Side-chain replacements in a nanobody directed at a Glycomyces chemotaxis protein

A helical surface that mixes small alanines with charged and polar side chains poses a chemical problem: a binder must fit its shallow contours while compensating for the water it strips from polar groups. The target here, a methyl-accepting chemotaxis protein from Glycomyces, presented such a site to a nanobody (VHH).

Target sequence, possibly a single domain of the protein: MASIDEVIASISANLDSVNELQGQIEASKAQVEEVLGQVQSLGIEAAANTLSVSKEQLEESSAMAAALVSKLEESRNSAETAKQA

Starting nanobody: QVQLVESGGGMVQPGGSLRLSCAASGFTSSDYYDSWVRRAPGKGPEWVSYILGSGSTTLYADSVKGRFTISRDNAKNTLYLQMNSLKPEDTALYYCARTPKKNILRRYWGQGTQVTVSS

The predicted pose of the binder on its target:
């Protein structure tokens, strides 16, 4: 049977995983920025526009990871409160 | 020494508006996400909004979409929350927070500013 301590530990592990994922998203964003610069210097306008959209979507994804951390912390606070009840 | 200081809270009637400010100082890096979080009486913290990048990317909780607007003035190092069409359920202590992009598990918090919406 899972305990409240196990629930708290599971949420804490998920927080670490989201932090690692956000770092991977930032790395993907950096790769898109590099290719965008190359495409812009070659004057390939349609590809540059599409890559700019991709970069913006990755920026939003990174922000969503930060918001997910906040939601997971809310869940952990609730579990910690139940432990003290 | 880093610091976040909120201001602009107060008492307002339902349907009213307030603009919160958060002045940041002492930060040596520009790689942060900025956010607003609120704590209503008897409840835990609830995130309200995030802003990132050049300031063009914003996220809102469903409960505030269309009524609240987050913005940032990089020259003044100040975060804003424009709150319109306020409801009694928006009553809370509002905090600004700054989250490093390199470690989204670490946040810097202000002291909070109280917003009270009542008739």
């Amino acid at each position: 049977m899972a305990s409240i301590d196990e629930v708290i530990a599971s949420i804490s592990a998920n927080l670490d995983s989201v932090n690692e994922l956000q770092g991977q998203i930032e790395a993907s964003k950096a790769q898109v920025e590099e290719v965008l610069g190359q495409v812009q210097s070659l004057g390939i306008e349609a590809a540059a526009n599409t890559l700019s959209v991709s970069k913006e979507q990755l920026e939003e994804s990174s922000a969503m990871a930060a918001a997910l951390v906040s939601k997971l912390e809310e869940s952990r606070n609730s579990a910690e409160t139940a432990k003290q009840a | 020494q880093v610091q976040l200081v909120e201001s602009g809270g107060g008492m307002v009637q339902p349907g009213g508006s307030l603009r919160l400010s958060c002045a940041a100082s002492g930060f040596t890096s520009s790689d942060y996400y900025d956010s607003w979080v609120r704590r209503a009486p008897g409840k835990g913290p609830e995130w309200v909004s995030y802003i990132l990048g050049s300031g063009s990317t914003t996220l809102y909780a469903d409960s505030v979409k269309g009524r609240f607007t987050i913005s940032r003035d990089n020259a003044k190092n100040t975060l804003y929350l424009q709150m319109n069409s306020l409801k009694p359920e928006d009553t809370a202590l509002y905090y600004c927070a700054r989250t490093p992009k390199k470690n989204i598990l670490r946040r810097y918090w202000g002291q909070g500013t109280q917003v009270t919406v009542s008739s």

All structures and outcomes were predicted by computation, and none was tested experimentally. Residues were numbered sequentially along each chain, without an antibody numbering scheme.

1. The first candidate combined Y33F in CDR1 with Y50L in CDR2. Binder Tyr33 had hydrogen-bonded to target Gln22 and Ser62 and rested against Ser62 and Ala66. Binder Tyr50 had hydrogen-bonded to target Ser70 and the Ala66 backbone while covering Ala66 and Ala67. After these replacements, the binder showed a large predicted gain in affinity over the starting design. Phe33 lay against target Ser62, Ala63 and Ala66, and Leu50 against Ala63 and Ala66. Nonpolar contact with the alanines probably outweighed the lost hydrogen bonds, although neither replacement could be credited alone. This candidate became the current lead.

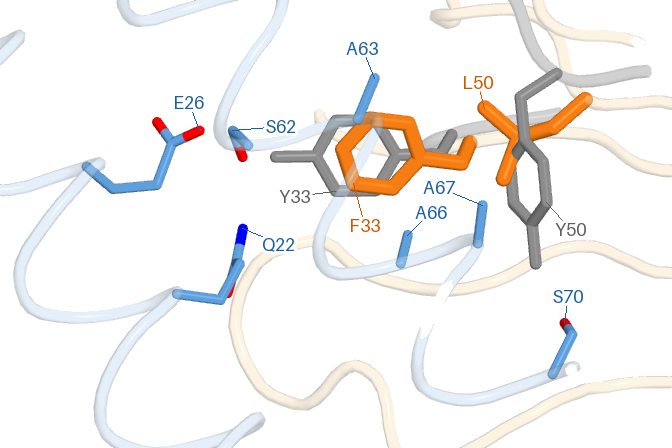
Y33F and Y50L, with old side chains in gray, new ones in orange, and target Gln22, Glu26, Ser62, Ala63, Ala66, Ala67 and Ser70 in blue. These views use one predicted model apiece and draw its polar contacts as dashes; the text follows the consensus of the predictions, so the two can differ.

2. L59I altered a CDR2 leucine that touched target Ala63 and Met64. According to the structural model, the replacement left binding about the same as in the current lead. Ile59 met the same partners, suggesting that a different branching pattern was tolerated at this size. Leu59 was retained.

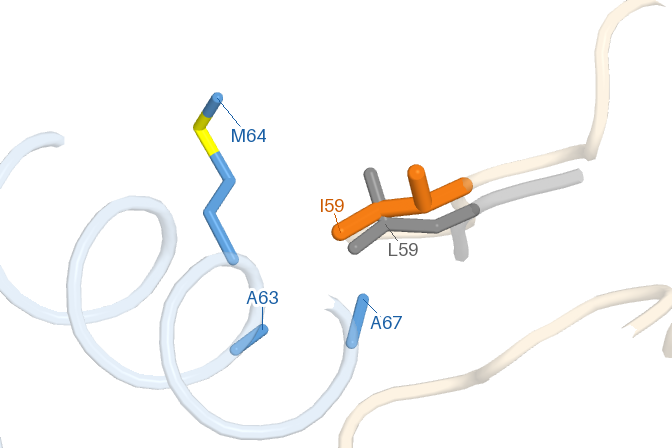
L59I beside target Ala63, Met64 and Ala67.

3. L59W placed tryptophan at the same position, where leucine met target Ala63 and Met64. Following this replacement, the binder was predicted to bind far more weakly than the current lead. No reliable bound arrangement emerged, possibly because the indole ring was too bulky to lie against the helix here. Leu59 again stayed.

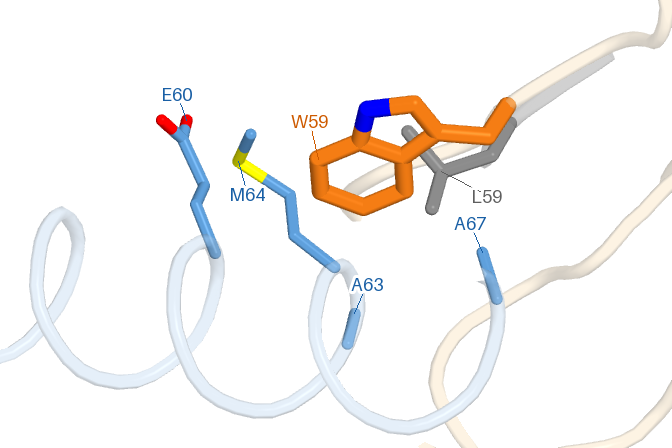
L59W beside target Glu60, Ala63, Met64 and Ala67.

4. N103D and R107Q were made together in CDR3. Binder Asn103 had hydrogen-bonded to target Asn19, while Arg107 had formed a hydrogen bond with target Ser70 and a salt bridge with Glu73. After both replacements, the binder showed a computed loss in affinity relative to the current lead. Asp103 kept the bond to Asn19, but Gln107 only grazed Ser70 and Glu73. Loss of the charge pair was a likely cause, though the added negative charge at 103 may also have contributed. Neither was kept.

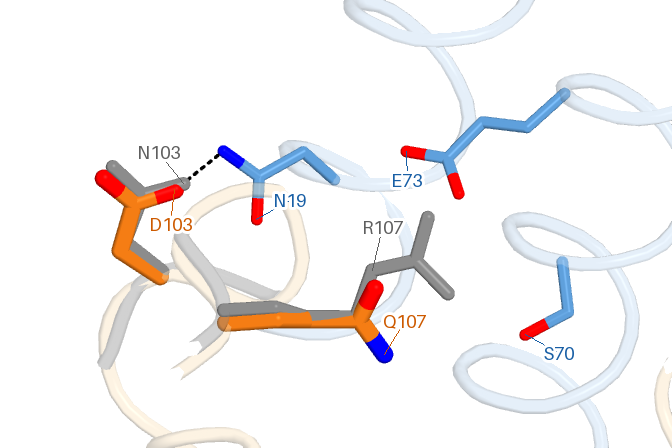
N103D and R107Q with target Asn19, Ser70 and Glu73.

5. F33T replaced the CDR1 ring that covered target Ser62, Ala63 and Ala66. In the structural model, this greatly decreased binding relative to the current lead. The candidate could not be placed on the target with confidence. Threonine was presumably too short and polar to cover the same patch, and Phe33 was retained.

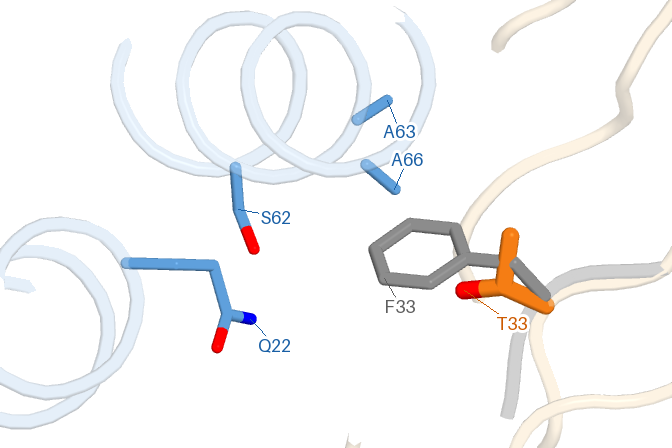
F33T laid onto the earlier design's pose, with target Gln22, Ser62, Ala63 and Ala66.

6. T57V changed a CDR2 threonine that rested against target Glu60. Following the replacement, the binder was expected to bind more strongly than the current lead. Val57 touched both Glu59 and Glu60 of the target. Exchanging a hydroxyl for a methyl group preserved the compact shape and probably improved contact with the nonpolar stems of these glutamates. The candidate became the current lead.

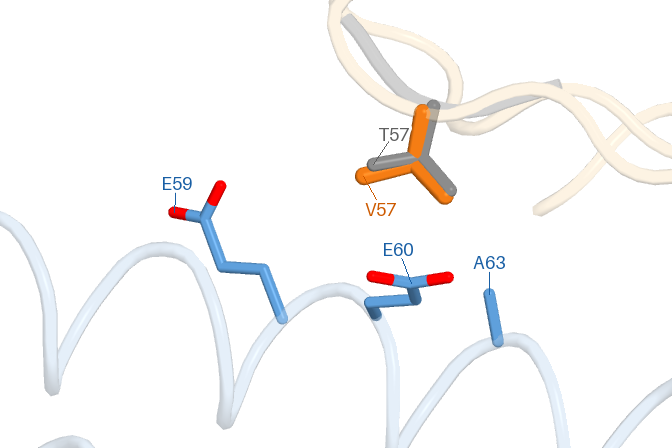
T57V with target Glu59, Glu60 and Ala63.

7. L52T in CDR2 was paired with R107K in CDR3. Binder Leu52 had only brushed target Glu59, and Arg107 had engaged target Ser70 and Glu73. After these replacements, the binder showed a predicted gain in affinity over the current lead. Thr52 settled against Glu59, and Lys107 kept the Glu73 salt bridge without the Ser70 hydrogen bond. Binder Lys101 also gained a backbone hydrogen bond to target Gln22. A closer fit at 52 with the charge pair preserved may have explained the gain, but the contributions were not separated. Both replacements entered the current lead.

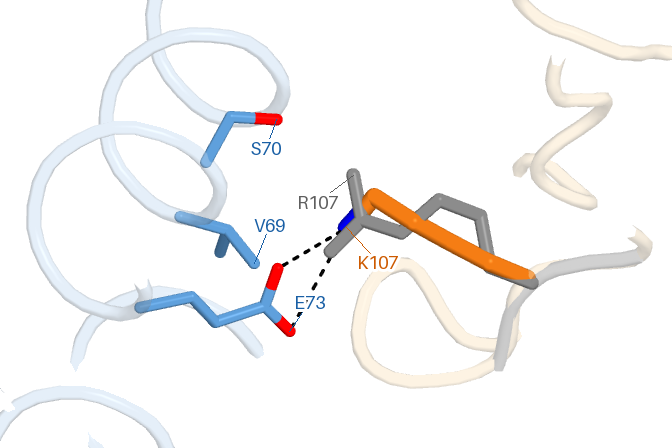
R107K with target Val69, Ser70 and Glu73.

8. K101I and I104P both altered CDR3. Binder Lys101 had made its backbone bond to target Gln22 and a salt bridge with Glu59, while lying near the like-charged Lys29. Binder Ile104 had made a backbone hydrogen bond to target Asn19 and contacted Asn19, Gln22, Ala65, Ala66 and Val69. According to the model, the pair greatly decreased binding relative to the current lead. Ile101 touched only target Glu26, and Pro104 only Asn19. Binder Ser56 gained a hydrogen bond to target Glu59, but binder Pro45, Thr52 and Asn103 lost their respective contacts with Asn77, Glu59 and Asn19. Proline, which restricts the backbone and lacks an amide hydrogen, may have reshaped the loop, and losing the salt bridge may have added to the cost. Both were discarded.

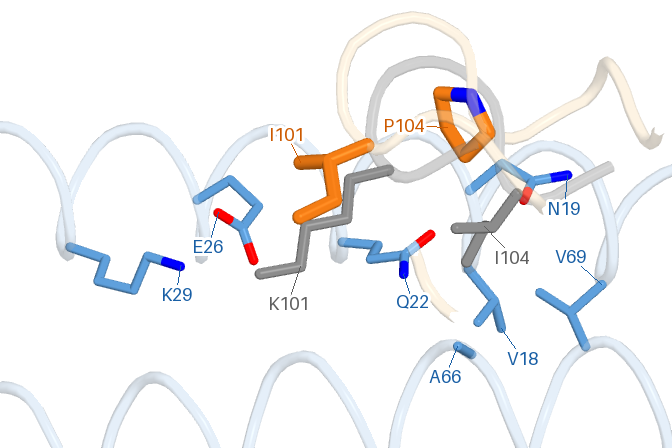
K101I and I104P with target Val18, Asn19, Gln22, Glu26, Lys29, Ala66 and Val69.

9. T99I changed a CDR3 residue that had no persistent contact with the target. Following this replacement, the binder was predicted to bind far more weakly than the current lead. No dependable complex was obtained, and direct contacts did not explain the result. Thr99, which may have supported the loop's shape, was kept.

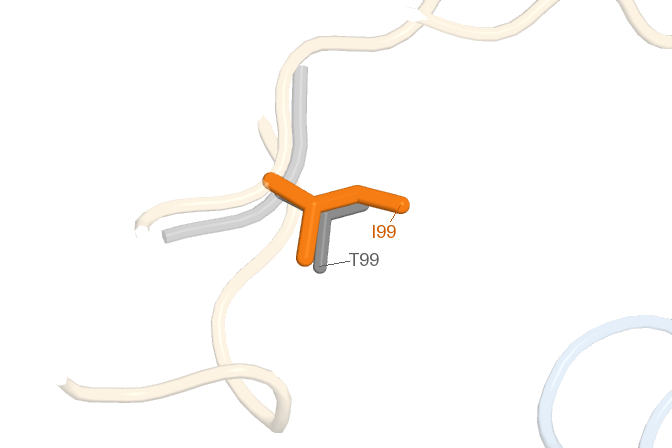
T99I laid onto the earlier design's pose, with no target residue close enough to draw.

10. T52N and V57Y were combined in CDR2. In the current lead, Thr52 touched target Glu59, and Val57 touched Glu59, Glu60 and Ala63. After the replacements, the binder showed a large loss in predicted affinity. Its position on the target was uncertain. Tyrosine may have crowded the helix, or asparagine may have fitted less well than threonine. Neither was carried forward.

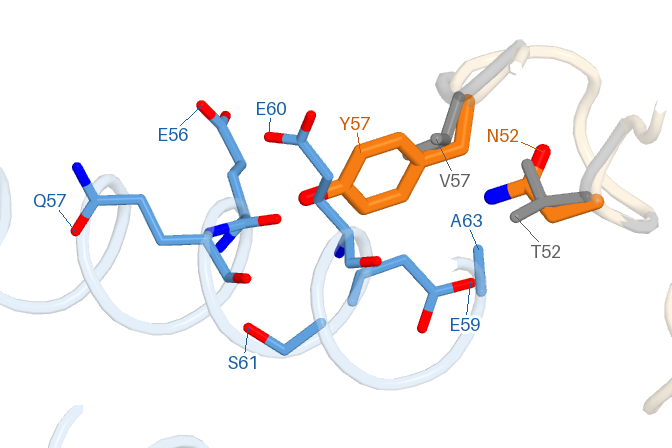
T52N and V57Y laid onto the earlier design's pose, with target Glu56, Gln57, Glu59, Glu60, Ser61 and Ala63.

11. L50K in CDR2 accompanied L105I in CDR3. Binder Leu50 had covered target Ala63 and Ala66, and Leu105 had met target Leu15, Asn19 and Val69. The structural model indicated that the pair sharply decreased binding relative to the current lead. Lys50 lay against Ala66 and Ala67 and hydrogen-bonded to target Ser70, while Ile105 no longer reached Val69. Placing a charge over alanines and loosening the hydrophobic contact at 105 were both plausible costs. Both leucines stayed.

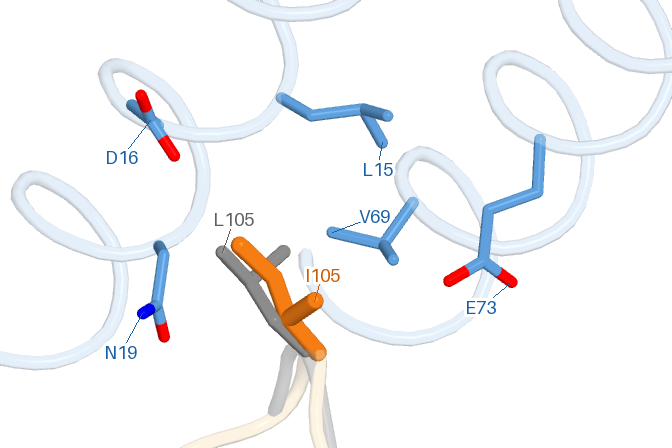
L105I with target Leu15, Asp16, Asn19, Val69 and Glu73.

12. R106K exchanged a CDR3 arginine that made no lasting target contact. Following the replacement, the binder was expected to bind about as strongly as the current lead. Lys106 likewise found no steady partner, consistent with a conservative change outside the contact surface. Arg106 was retained.

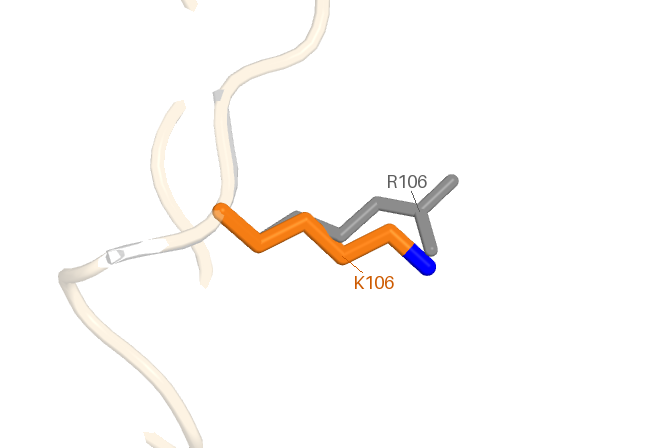
R106K, with no target residue close enough to draw.

13. L50W replaced the CDR2 leucine lying over target Ala63 and Ala66. After this replacement, the binder showed a large computed loss in affinity relative to the current lead. Trp50 instead contacted target Ala67 and Ser70, hydrogen-bonding to the latter. Binder Trp47 lost its contact with Ala67, and Lys101 its backbone bond to target Gln22. The large ring probably displaced its neighbors at a cost that the new hydrogen bond could not repay. Leu50 was kept.

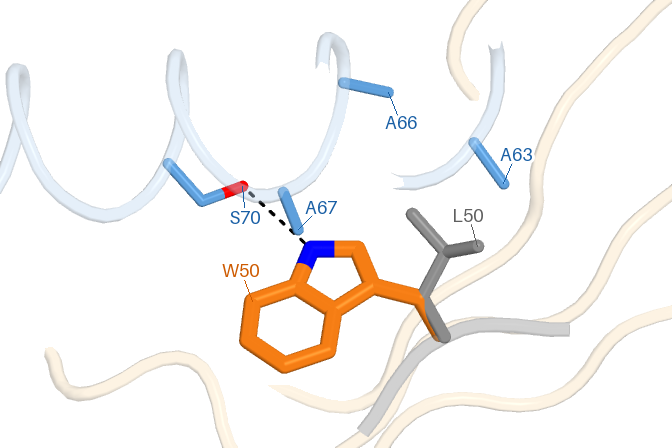
L50W with target Ala63, Ala66, Ala67 and Ser70.

14. F33L in CDR1 was combined with I104L in CDR3. Binder Phe33 had covered target Ser62, Ala63 and Ala66, and Ile104 had sat among target Asn19, Gln22, Ala65, Ala66 and Val69. According to the model, the pair decreased binding relative to the current lead. Leu33 lost Ser62, and Leu104 lost Ala65 while keeping the backbone bond to Asn19. Binder Lys101 and Leu105 also lost their respective contacts with target Gln22 and Val69. Because both positions remained hydrophobic, shape probably mattered at one or both. Neither replacement was adopted.

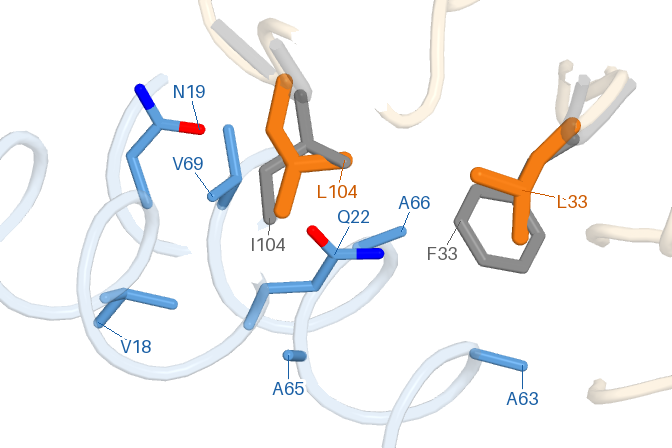
F33L and I104L with target Val18, Asn19, Gln22, Ala63, Ala65, Ala66 and Val69.

15. L59I was paired with I104T. Binder Leu59 had touched target Ala63 and Met64, while Ile104 had spanned from target Asn19 and Gln22 to Ala65, Ala66 and Val69. Following these replacements, the binder was predicted to bind far more weakly than the current lead. Ile59 kept the same partners. Thr104 added a hydrogen bond to Asn19 but lost Ala65 and Val69, and binder Leu105 also lost Val69. Since L59I alone had changed little in an earlier lead, the smaller, more polar residue at 104 was the likelier cause. Both were discarded.

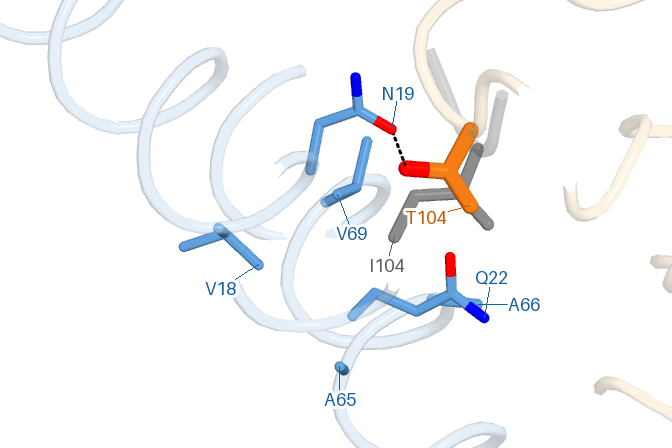
I104T with target Val18, Asn19, Gln22, Ala65, Ala66 and Val69.

16. T52K and V57L altered CDR2, where Thr52 met target Glu59 and Val57 met Glu59, Glu60 and Ala63. After the replacements, the binder showed a loss in modelled affinity relative to the current lead. Lys52 lay near the positively charged target Lys29, Leu57 kept only Glu60 and Ala63, and binder Lys101 lost its salt bridge with Glu59. Charge repulsion and poorer engagement of Glu59 could both have contributed. The current lead was unchanged.

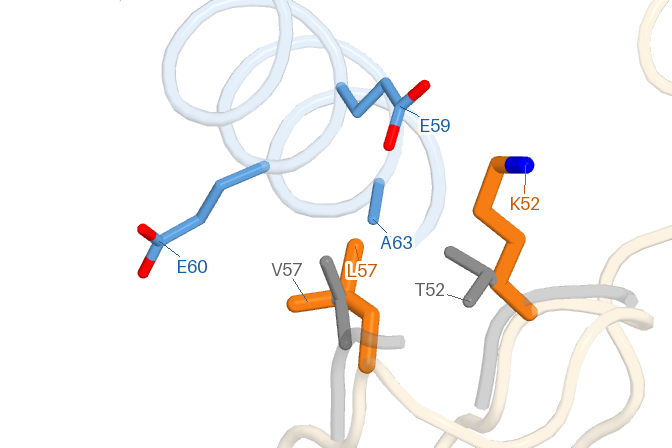
T52K and V57L with target Glu59, Glu60 and Ala63.

17. L50I in CDR2 was combined with N103L in CDR3. Binder Leu50 had rested on target Ala63 and Ala66, and Asn103 had hydrogen-bonded to target Asn19. In the structural model, the pair greatly decreased binding relative to the current lead. No trustworthy pose was available to show why. A leucine side chain could not have made the Asn19 bond, and isoleucine's branching near the backbone may have fitted poorly at 50. Neither was kept.

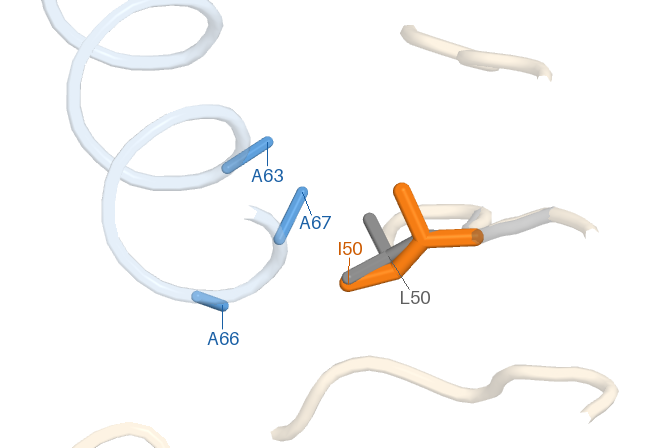
L50I laid onto the earlier design's pose, with target Ala63, Ala66 and Ala67.

The best design overall was candidate 7, which carried Y33F, Y50L, L52T, T57V and R107K. It was predicted to bind far more strongly than the starting nanobody, and its interface was modelled with confidence.

Final sequence: QVQLVESGGGMVQPGGSLRLSCAASGFTSSDYFDSWVRRAPGKGPEWVSLITGSGSVTLYADSVKGRFTISRDNAKNTLYLQMNSLKPEDTALYYCARTPKKNILRKYWGQGTQVTVSS

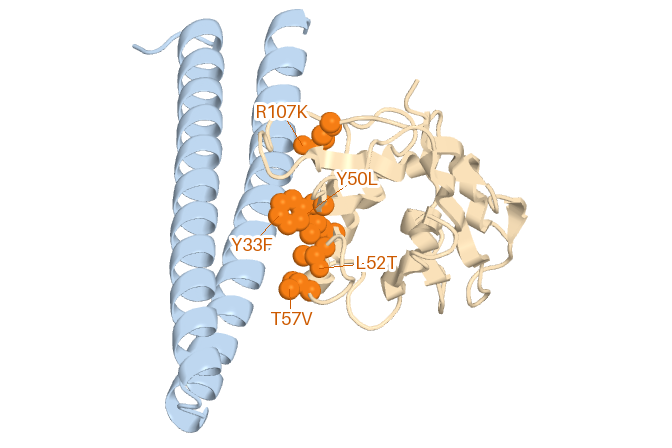
The whole final complex, with the target in pale blue, the binder in pale orange, and side chains that differ from the start as orange spheres.

The predictions favored closely fitted nonpolar side chains over the target's alanine-rich center: binder Phe33 and Leu50 on Ala63 and Ala66, and leucine or isoleucine at 59 beside target Met64. In CDR3, Ile104 and Leu105 bridged the helices bearing target Asn19 and Val69. Framework Trp47 and Pro45, which were never varied, extended the interface toward target Glu74 and Asn77.

Around this center, the predictions favored compact residues, Thr52 and Val57, against target Glu59 and Glu60, and a positive charge at binder position 107 facing Glu73. The preferred design also kept Lys101 and Asn103 as polar partners for target Glu59, Gln22 and Asn19, and Thr99 despite its lack of steady contact. Several of these preferences rested on paired replacements. The changes to avoid, on these predictions, were tryptophan at 50 or 59, threonine at 33 and isoleucine at 99, and probably lysine at 50 or 52 and proline or threonine at 104. Extra hydrogen bonds at the center did not appear to compensate for a poorer nonpolar fit.